The chemical problem at this site is to cover the face of a helix that mixes greasy side chains with small polar ones, with strands alongside and charges of both signs at the rim. Burying nonpolar surface pays, but every polar group that loses its water needs a new partner. The target is an EthD family reductase from a Syntrophomonadaceae bacterium, possibly a single domain of it, and the binder is an antibody Fv. All structures are predicted, and every verdict on binding is computed from them, not measured.

Target sequence: MVKIGSFYPNGEGATFDMKYYCEVYVPLLREWFGEALKKVVVDQGIYGGEPDAPPFFRAMGQFYFDTEEEGVSAYFSNLSKMAVERPNFTNITPIIQISQVIVEE

Starting binder: VH: EVQLVESGGGLVKPGGSLKLSCAASGFTFSKSLMSWVRQSPEKRLEWVATILPGGDETYYPDSVKGRFTISRDNAKNTLYLQMSSLRSDDTAIYYCTRYNIFSIYLDYWGQGTILTVSS VL: DIVVTQSPKFMSTSAGDRVSITCKARQDIGYDLNWYQQKPGQSPKLLIYRADTRYTGVPDRFTGSGSGTDFTLTISSVQSEDVADYFCQQGQDIQLTFGAGTKLELK

Binder residues carry H: for the heavy chain or L: for the light, numbered sequentially along each chain; target residues have no prefix. Each variant is built on the incumbent, the best design so far.

At the outset, H:Leu33, H:Thr50, H:Leu52, H:Tyr59, H:Tyr99 and L:Ile94 surround Phe76 on the helix. H:Phe102 lies against Tyr75 and the neighbouring Ile4, Ile96, Gln97 and Ile98. Salt bridges join H:Lys31 to Glu68 and L:Asp32 to Arg86.

The binder with H:L33S+H:Y59H+H:F102W+L:R50I is predicted to be a far weaker hit than the incumbent. It has no reliable placement, so only the old contacts can guide us. H:Leu33 and H:Tyr59 give way to smaller, more polar neighbours for Phe76, the ring at H:102 grows, and L:Arg50 no longer offers its long chain to Thr93. Any of these could be responsible.

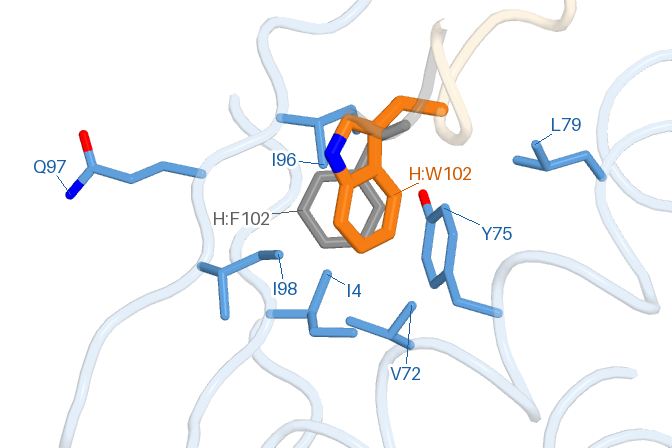
H:F102W near Tyr75, Ile96 and Ile98, with the old side chain gray, the new one orange and target residues blue. Here and below, any dashes link polar atoms that lie close in one sampled model; the text counts only contacts that most of the models share.

Incorporating H:K31R+H:L33Y+H:P53H+L:Y31K is expected to reduce affinity sharply, and the model cannot settle on a complex. Arginine keeps the charge that pairs with Glu68, but tyrosine at H:33 may crowd Phe76. H:Pro53 only grazes Val72 in the incumbent, as L:Tyr31 does Asn91 and Thr93, though proline may also shape its loop.

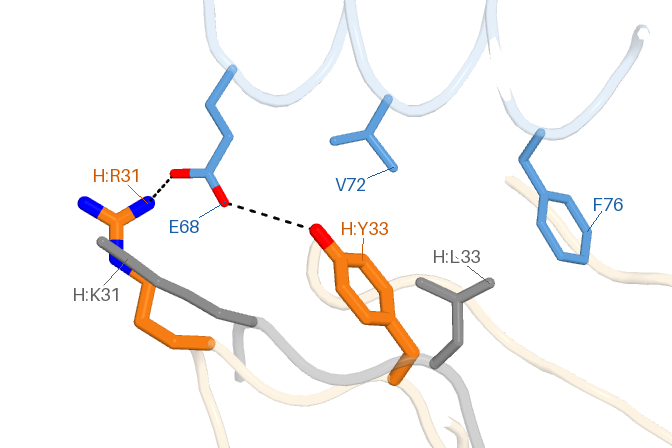
H:L33Y and H:K31R with Glu68, Val72 and Phe76.

Computed binding strength for L:Q92Y+L:I94K seems higher than for the incumbent, and both mutations are carried forward. In CDR-L3, L:Gln92 simply rests on Ala83; tyrosine also hydrogen-bonds to that residue's backbone and lies against Arg86. L:Lys94 keeps the isoleucine's contact with Phe76, reaches Leu79 and hydrogen-bonds to the backbone of Phe76 and Ser77. H:Ile101 also settles onto Tyr75 and Phe76. Both new side chains pair a nonpolar body with a polar tip, which plausibly suits this mixed surface.

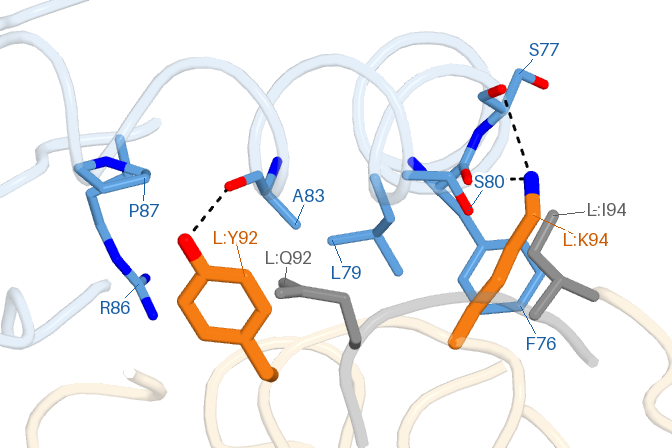
L:I94K and L:Q92Y along the helix from Phe76 to Pro87.

Next is H:F102K+L:Y31R+L:R50Y+L:Y92I, a large predicted regression with no trustworthy bound structure. Lysine replaces the ring nestled among Ile4, Tyr75, Ile96 and Ile98, where a charge would be costly to bury. Both L:31 and L:50 change beside Thr93, and isoleucine cannot supply the hydrogen bond from L:Tyr92 to Ala83.

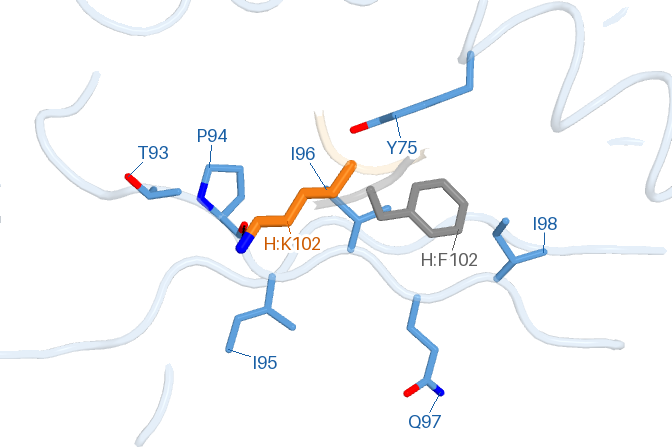
H:F102K near Tyr75, Ile96 and Ile98.

Should H:Y99F+H:I101S+L:Y92L+L:K94I be adopted, the target is predicted to be held much more weakly. No convincing complex emerges. The light-chain mutations remove the polar tips that bind the helix backbone, while H:99 loses its hydroxyl beside Phe76 and H:101 loses nonpolar bulk against Tyr75 and Phe76. Their separate costs are unknown.

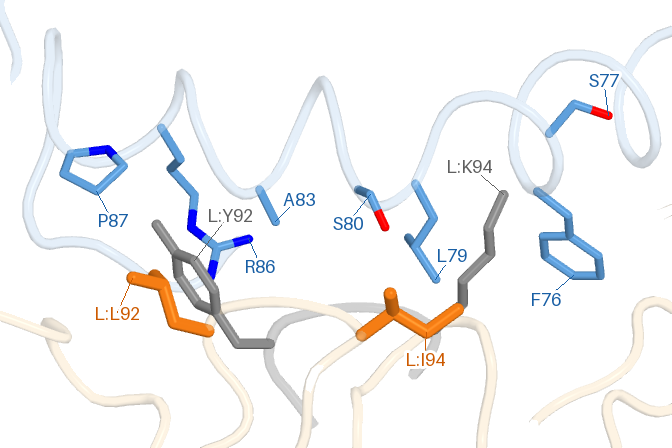
L:K94I and L:Y92L with Phe76, Ser77, Ala83 and Arg86.

The binder with H:K31G+H:L52T+H:Y99L+L:Y31W is modelled as a far weaker hit, its position uncertain. Glycine cannot form the Glu68 salt bridge, threonine offers less cover for Ser73 and Phe76, and leucine removes a ring beside Phe76. Tryptophan adds bulk where L:Tyr31 now touches Thr93 and hydrogen-bonds to it through the backbone.

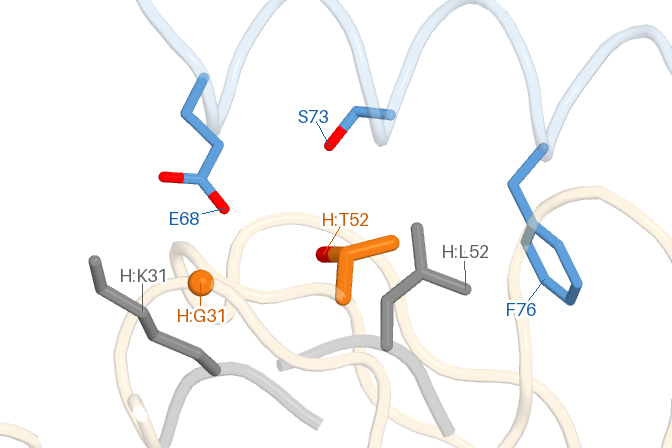
H:L52T and H:K31G with Glu68, Ser73 and Phe76.

Incorporating H:Y99R alone is expected to reduce affinity. Arginine lies against Phe76 just as tyrosine does, but nearby H:Ile101 leaves Tyr75 and Phe76 for Val72. In this background, the cost seems to come from rearranging CDR-H3.

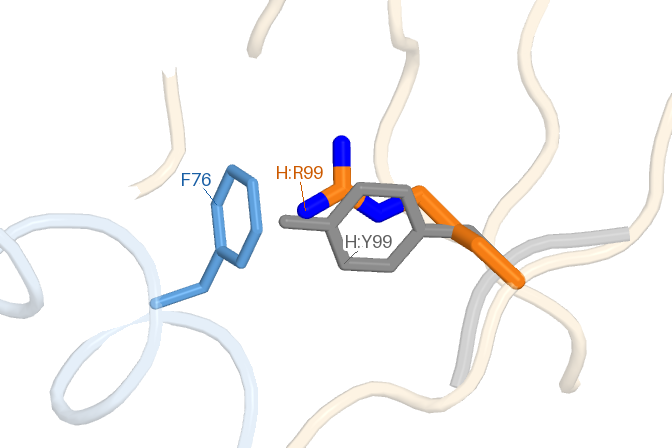
H:Y99R beside Phe76.

Predicted binding strength for H:K31S+H:T50M+L:Y31K+L:K94L is far lower than for the incumbent, and no dependable arrangement is found. Serine gives up the charge facing Glu68, and leucine the amine that can bond to the helix backbone. Methionine may overfill the space beside Phe76, while L:31 brings a charge next to Thr93.

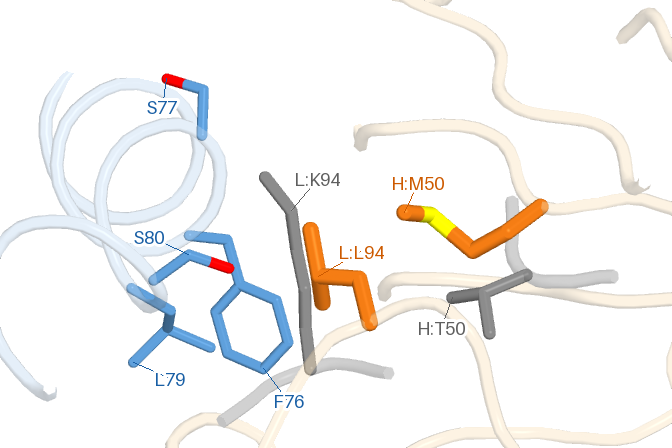
L:K94L and H:T50M with Phe76, Ser77, Leu79 and Ser80.

Next is H:G54D+H:E57S+H:I101V+L:Y31L, a predicted improvement that becomes the incumbent. H:Val101 and L:Leu31 preserve their predecessors' contacts with smaller side chains. Elsewhere, L:Arg50 gains contact with Ile95 and L:Asp93 hydrogen-bonds to Ser80. Yet H:Ser57 surrenders the glutamate's hydrogen bonds to Ser73 and Ser77, and H:Asp54, replacing a glycine with no steady contact, puts negative charge near Glu69. A winning set can contain apparent liabilities.

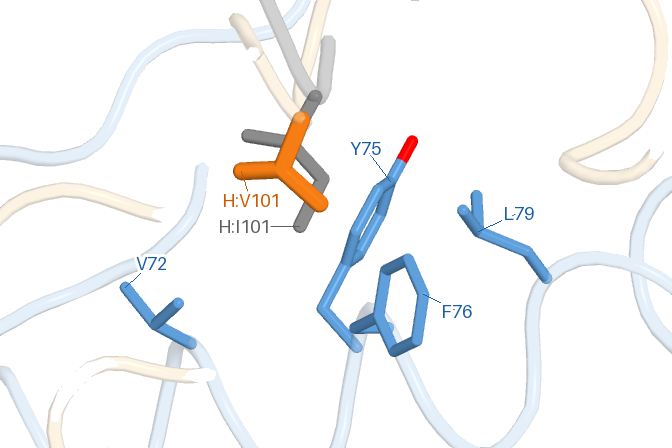
H:I101V with Val72, Tyr75, Phe76 and Leu79.

Should H:S103L be adopted, the target is expected to be held more tightly, so this mutation is kept. Neither serine nor leucine touches the target consistently, and contacts do not explain the gain. Leucine may help support CDR-H3 next to H:Phe102.

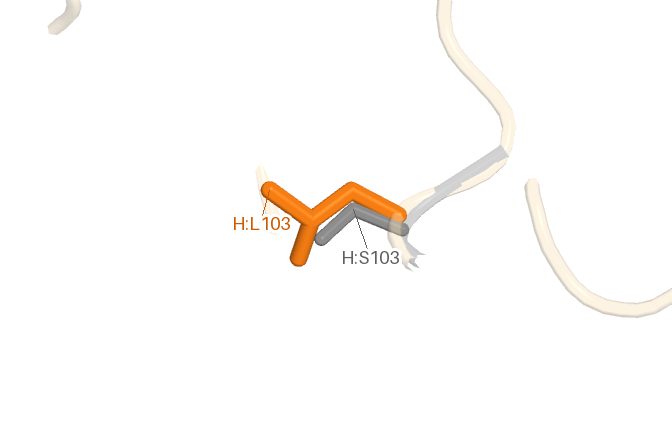
H:S103L, with no target residue close enough to draw.

The binder with L:Q95F is predicted to be a stronger hit and takes over as incumbent. Glutamine makes no lasting contact, and phenylalanine merely brushes Ser80. However, H:Val101 now reaches Val72, suggesting that the ring acts indirectly on how the loops sit.

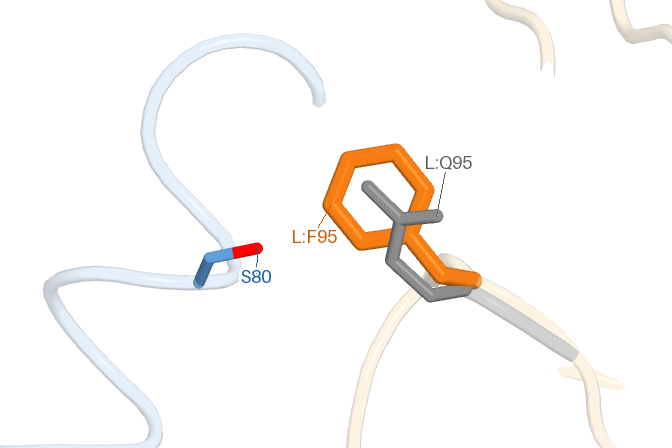
L:Q95F near Ser80.

Incorporating L:L31Y, a return to the original residue, is expected to reduce affinity greatly. Like leucine, tyrosine touches Thr93 and keeps the backbone hydrogen bond. But L:Arg50 loses its packing against Thr93, and H:Val101 lets go of Val72 and Tyr75. In this background the larger ring probably shifts the whole fit.

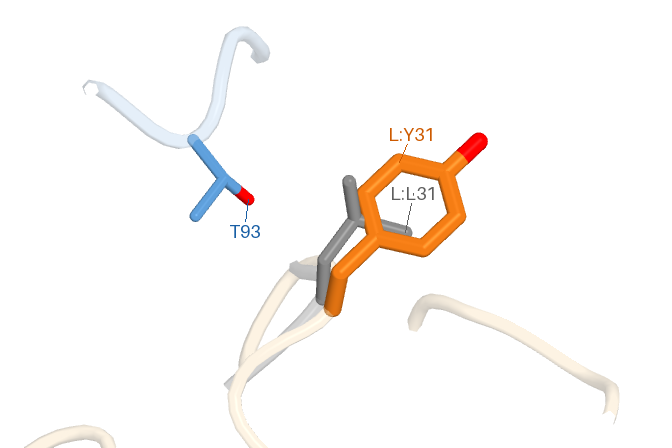
L:L31Y beside Thr93.

Binding strength for H:L33F+H:L52F+L:G30N+L:L31K is computed to be far lower, with no credible docked structure. Rings replace the leucines that flank Phe76 and may leave it too little room. By Thr93, the barely engaged L:Gly30 acquires a side chain, and L:Leu31 becomes charged.

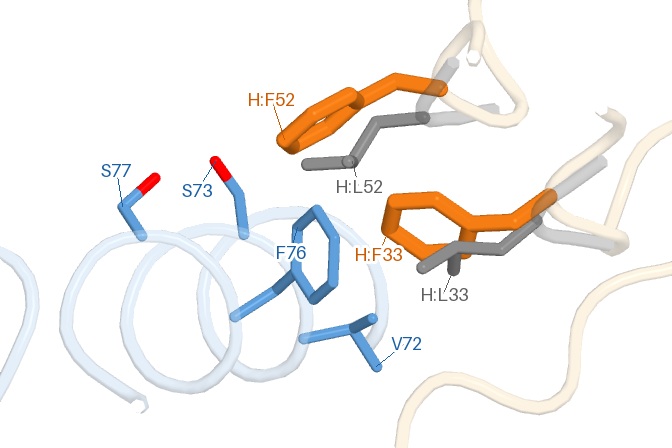
H:L52F and H:L33F with Val72, Ser73, Phe76 and Ser77.

Next is H:Y99L+H:F102S+L:G30D+L:R50S, a large predicted regression whose binding mode is unresolved. H:99 loses its ring beside Phe76, and serine at H:102 cannot fill the patch around Ile96. L:30 gains a charge near Thr93, while serine at L:50 is probably too short to reproduce arginine's hydrogen bonds to the backbone of Thr93 and Pro94.

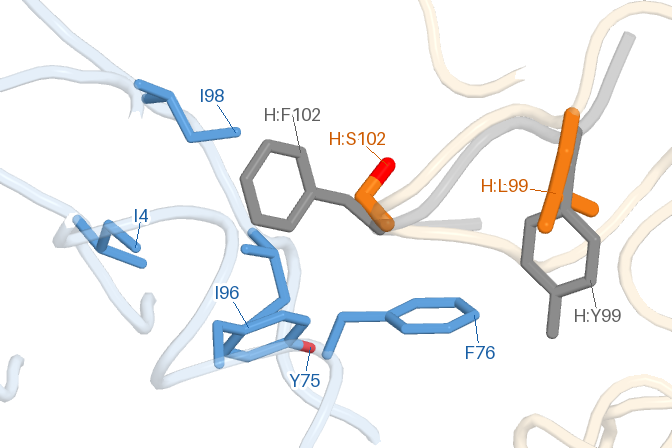
H:F102S and H:Y99L with Ile4, Tyr75, Phe76, Ile96 and Ile98.

Should H:Y99R be adopted in the present incumbent, the target is predicted to be held far more weakly. Arginine again maintains contact with Phe76, and again H:101, now valine, comes away from Tyr75 and Phe76. The hydrogen bond from L:Asp93 to Ser80 also disappears.

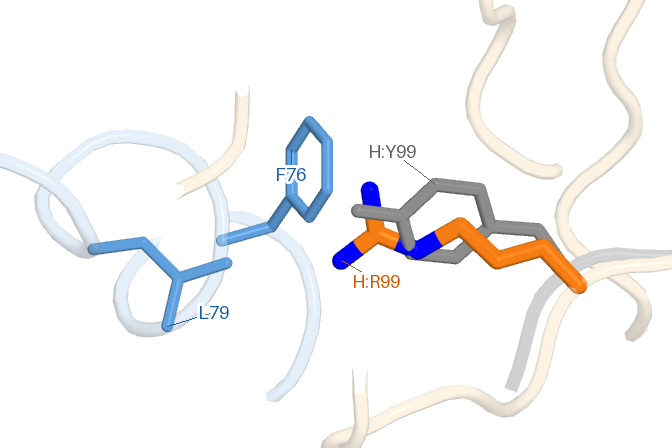
H:Y99R with Phe76 and Leu79.

The binder with H:Y99R+H:I104N+H:Y105N+L:L33F is modelled as a stronger hit, and the whole set is retained. H:Arg99 lies on Phe76, and this time H:Val101 stays in place. H:Asn104 only skims Leu79, where isoleucine packs, while H:105 and L:33 have no steady target contact before or after. L:Lys94 trades its bond to the Phe76 backbone for a backbone hydrogen bond with Ser80; L:Asp93 loses its bond to Ser80, and L:Arg50 its packing on Thr93. These contacts hardly explain the gain. Since arginine alone hurts the prediction, its companions probably reshape the loops to accommodate it.

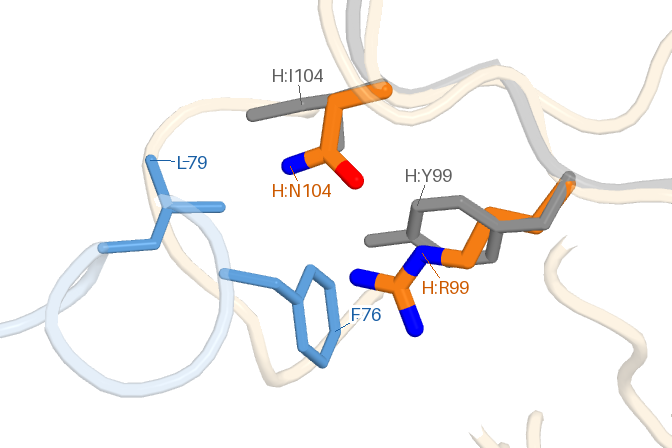
H:Y99R and H:I104N with Phe76 and Leu79.

Incorporating H:D54R+H:S57A+H:N104D+L:L31N is expected to reduce affinity sharply. Locally, some changes look attractive: H:Arg54 rests against Glu69, removing the like-charge pairing, and H:Asp104 packs against Leu79, though a charge suits that neighbour poorly. H:Ala57 loses a faint contact with Ser73. L:Asn31 still touches Thr93 but lacks the backbone hydrogen bond, L:Arg50 loses its bonds to Thr93 and Pro94, and L:Tyr92 leaves Arg86. The loosened light-chain grip may outweigh any electrostatic benefit.

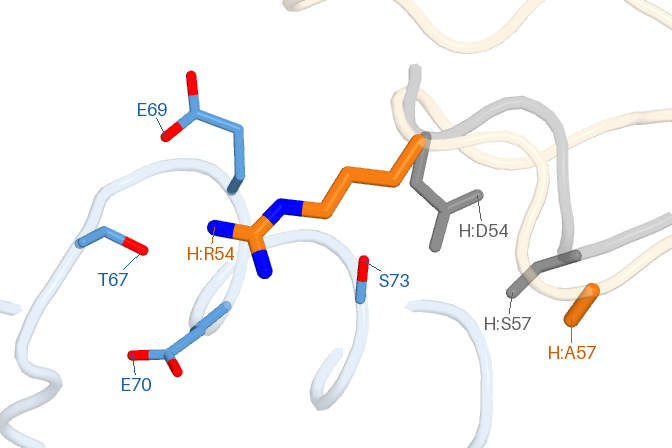
H:D54R and H:S57A with Glu69, Glu70 and Ser73.

The best design overall is therefore the incumbent formed by H:Y99R+H:I104N+H:Y105N+L:L33F, which also inherits L:Q92Y+L:I94K, H:G54D+H:E57S+H:I101V+L:Y31L, H:S103L and L:Q95F. It is predicted to bind far better than the starting binder, with a confidently modelled interface.

Final binder: VH: EVQLVESGGGLVKPGGSLKLSCAASGFTFSKSLMSWVRQSPEKRLEWVATILPDGDSTYYPDSVKGRFTISRDNAKNTLYLQMSSLRSDDTAIYYCTRRNVFLNNLDYWGQGTILTVSS VL: DIVVTQSPKFMSTSAGDRVSITCKARQDIGLDFNWYQQKPGQSPKLLIYRADTRYTGVPDRFTGSGSGTDFTLTISSVQSEDVADYFCQQGYDKFLTFGAGTKLELK

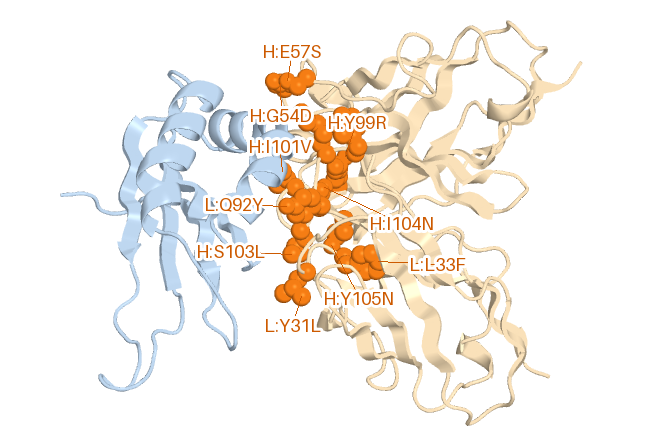
The final complex, with the target pale blue, the binder pale orange and side chains that differ from the start as orange spheres.

The predictions favor a close-fitting collar around Phe76: leucines at H:33 and H:52, threonine at H:50, tyrosine at H:59 and a compact nonpolar residue at H:101 that also covers Tyr75. They favor phenylalanine at H:102 against Ile4, Tyr75, Ile96 and Ile98, and complementary rim charges, H:Lys31 for Glu68 and L:Asp32 for Arg86. Exposed backbone appears to want side chains with polar tips, namely L:Tyr92 at Ala83, L:Lys94 at Ser77 and L:Arg50 at Thr93 and Pro94. These preferences rest on modelled contacts and grouped mutations.

Single mutations give firmer evidence, favoring leucine over tyrosine at L:31 and larger nonpolar residues at H:103 and L:95, despite little or no direct contact at those last two positions. The predictions discourage arginine at H:99 without its accompanying mutations, and sets of changes that crowd or thin the Phe76 collar, replace H:Phe102 or strip the light chain of its hydrogen bonds to the target.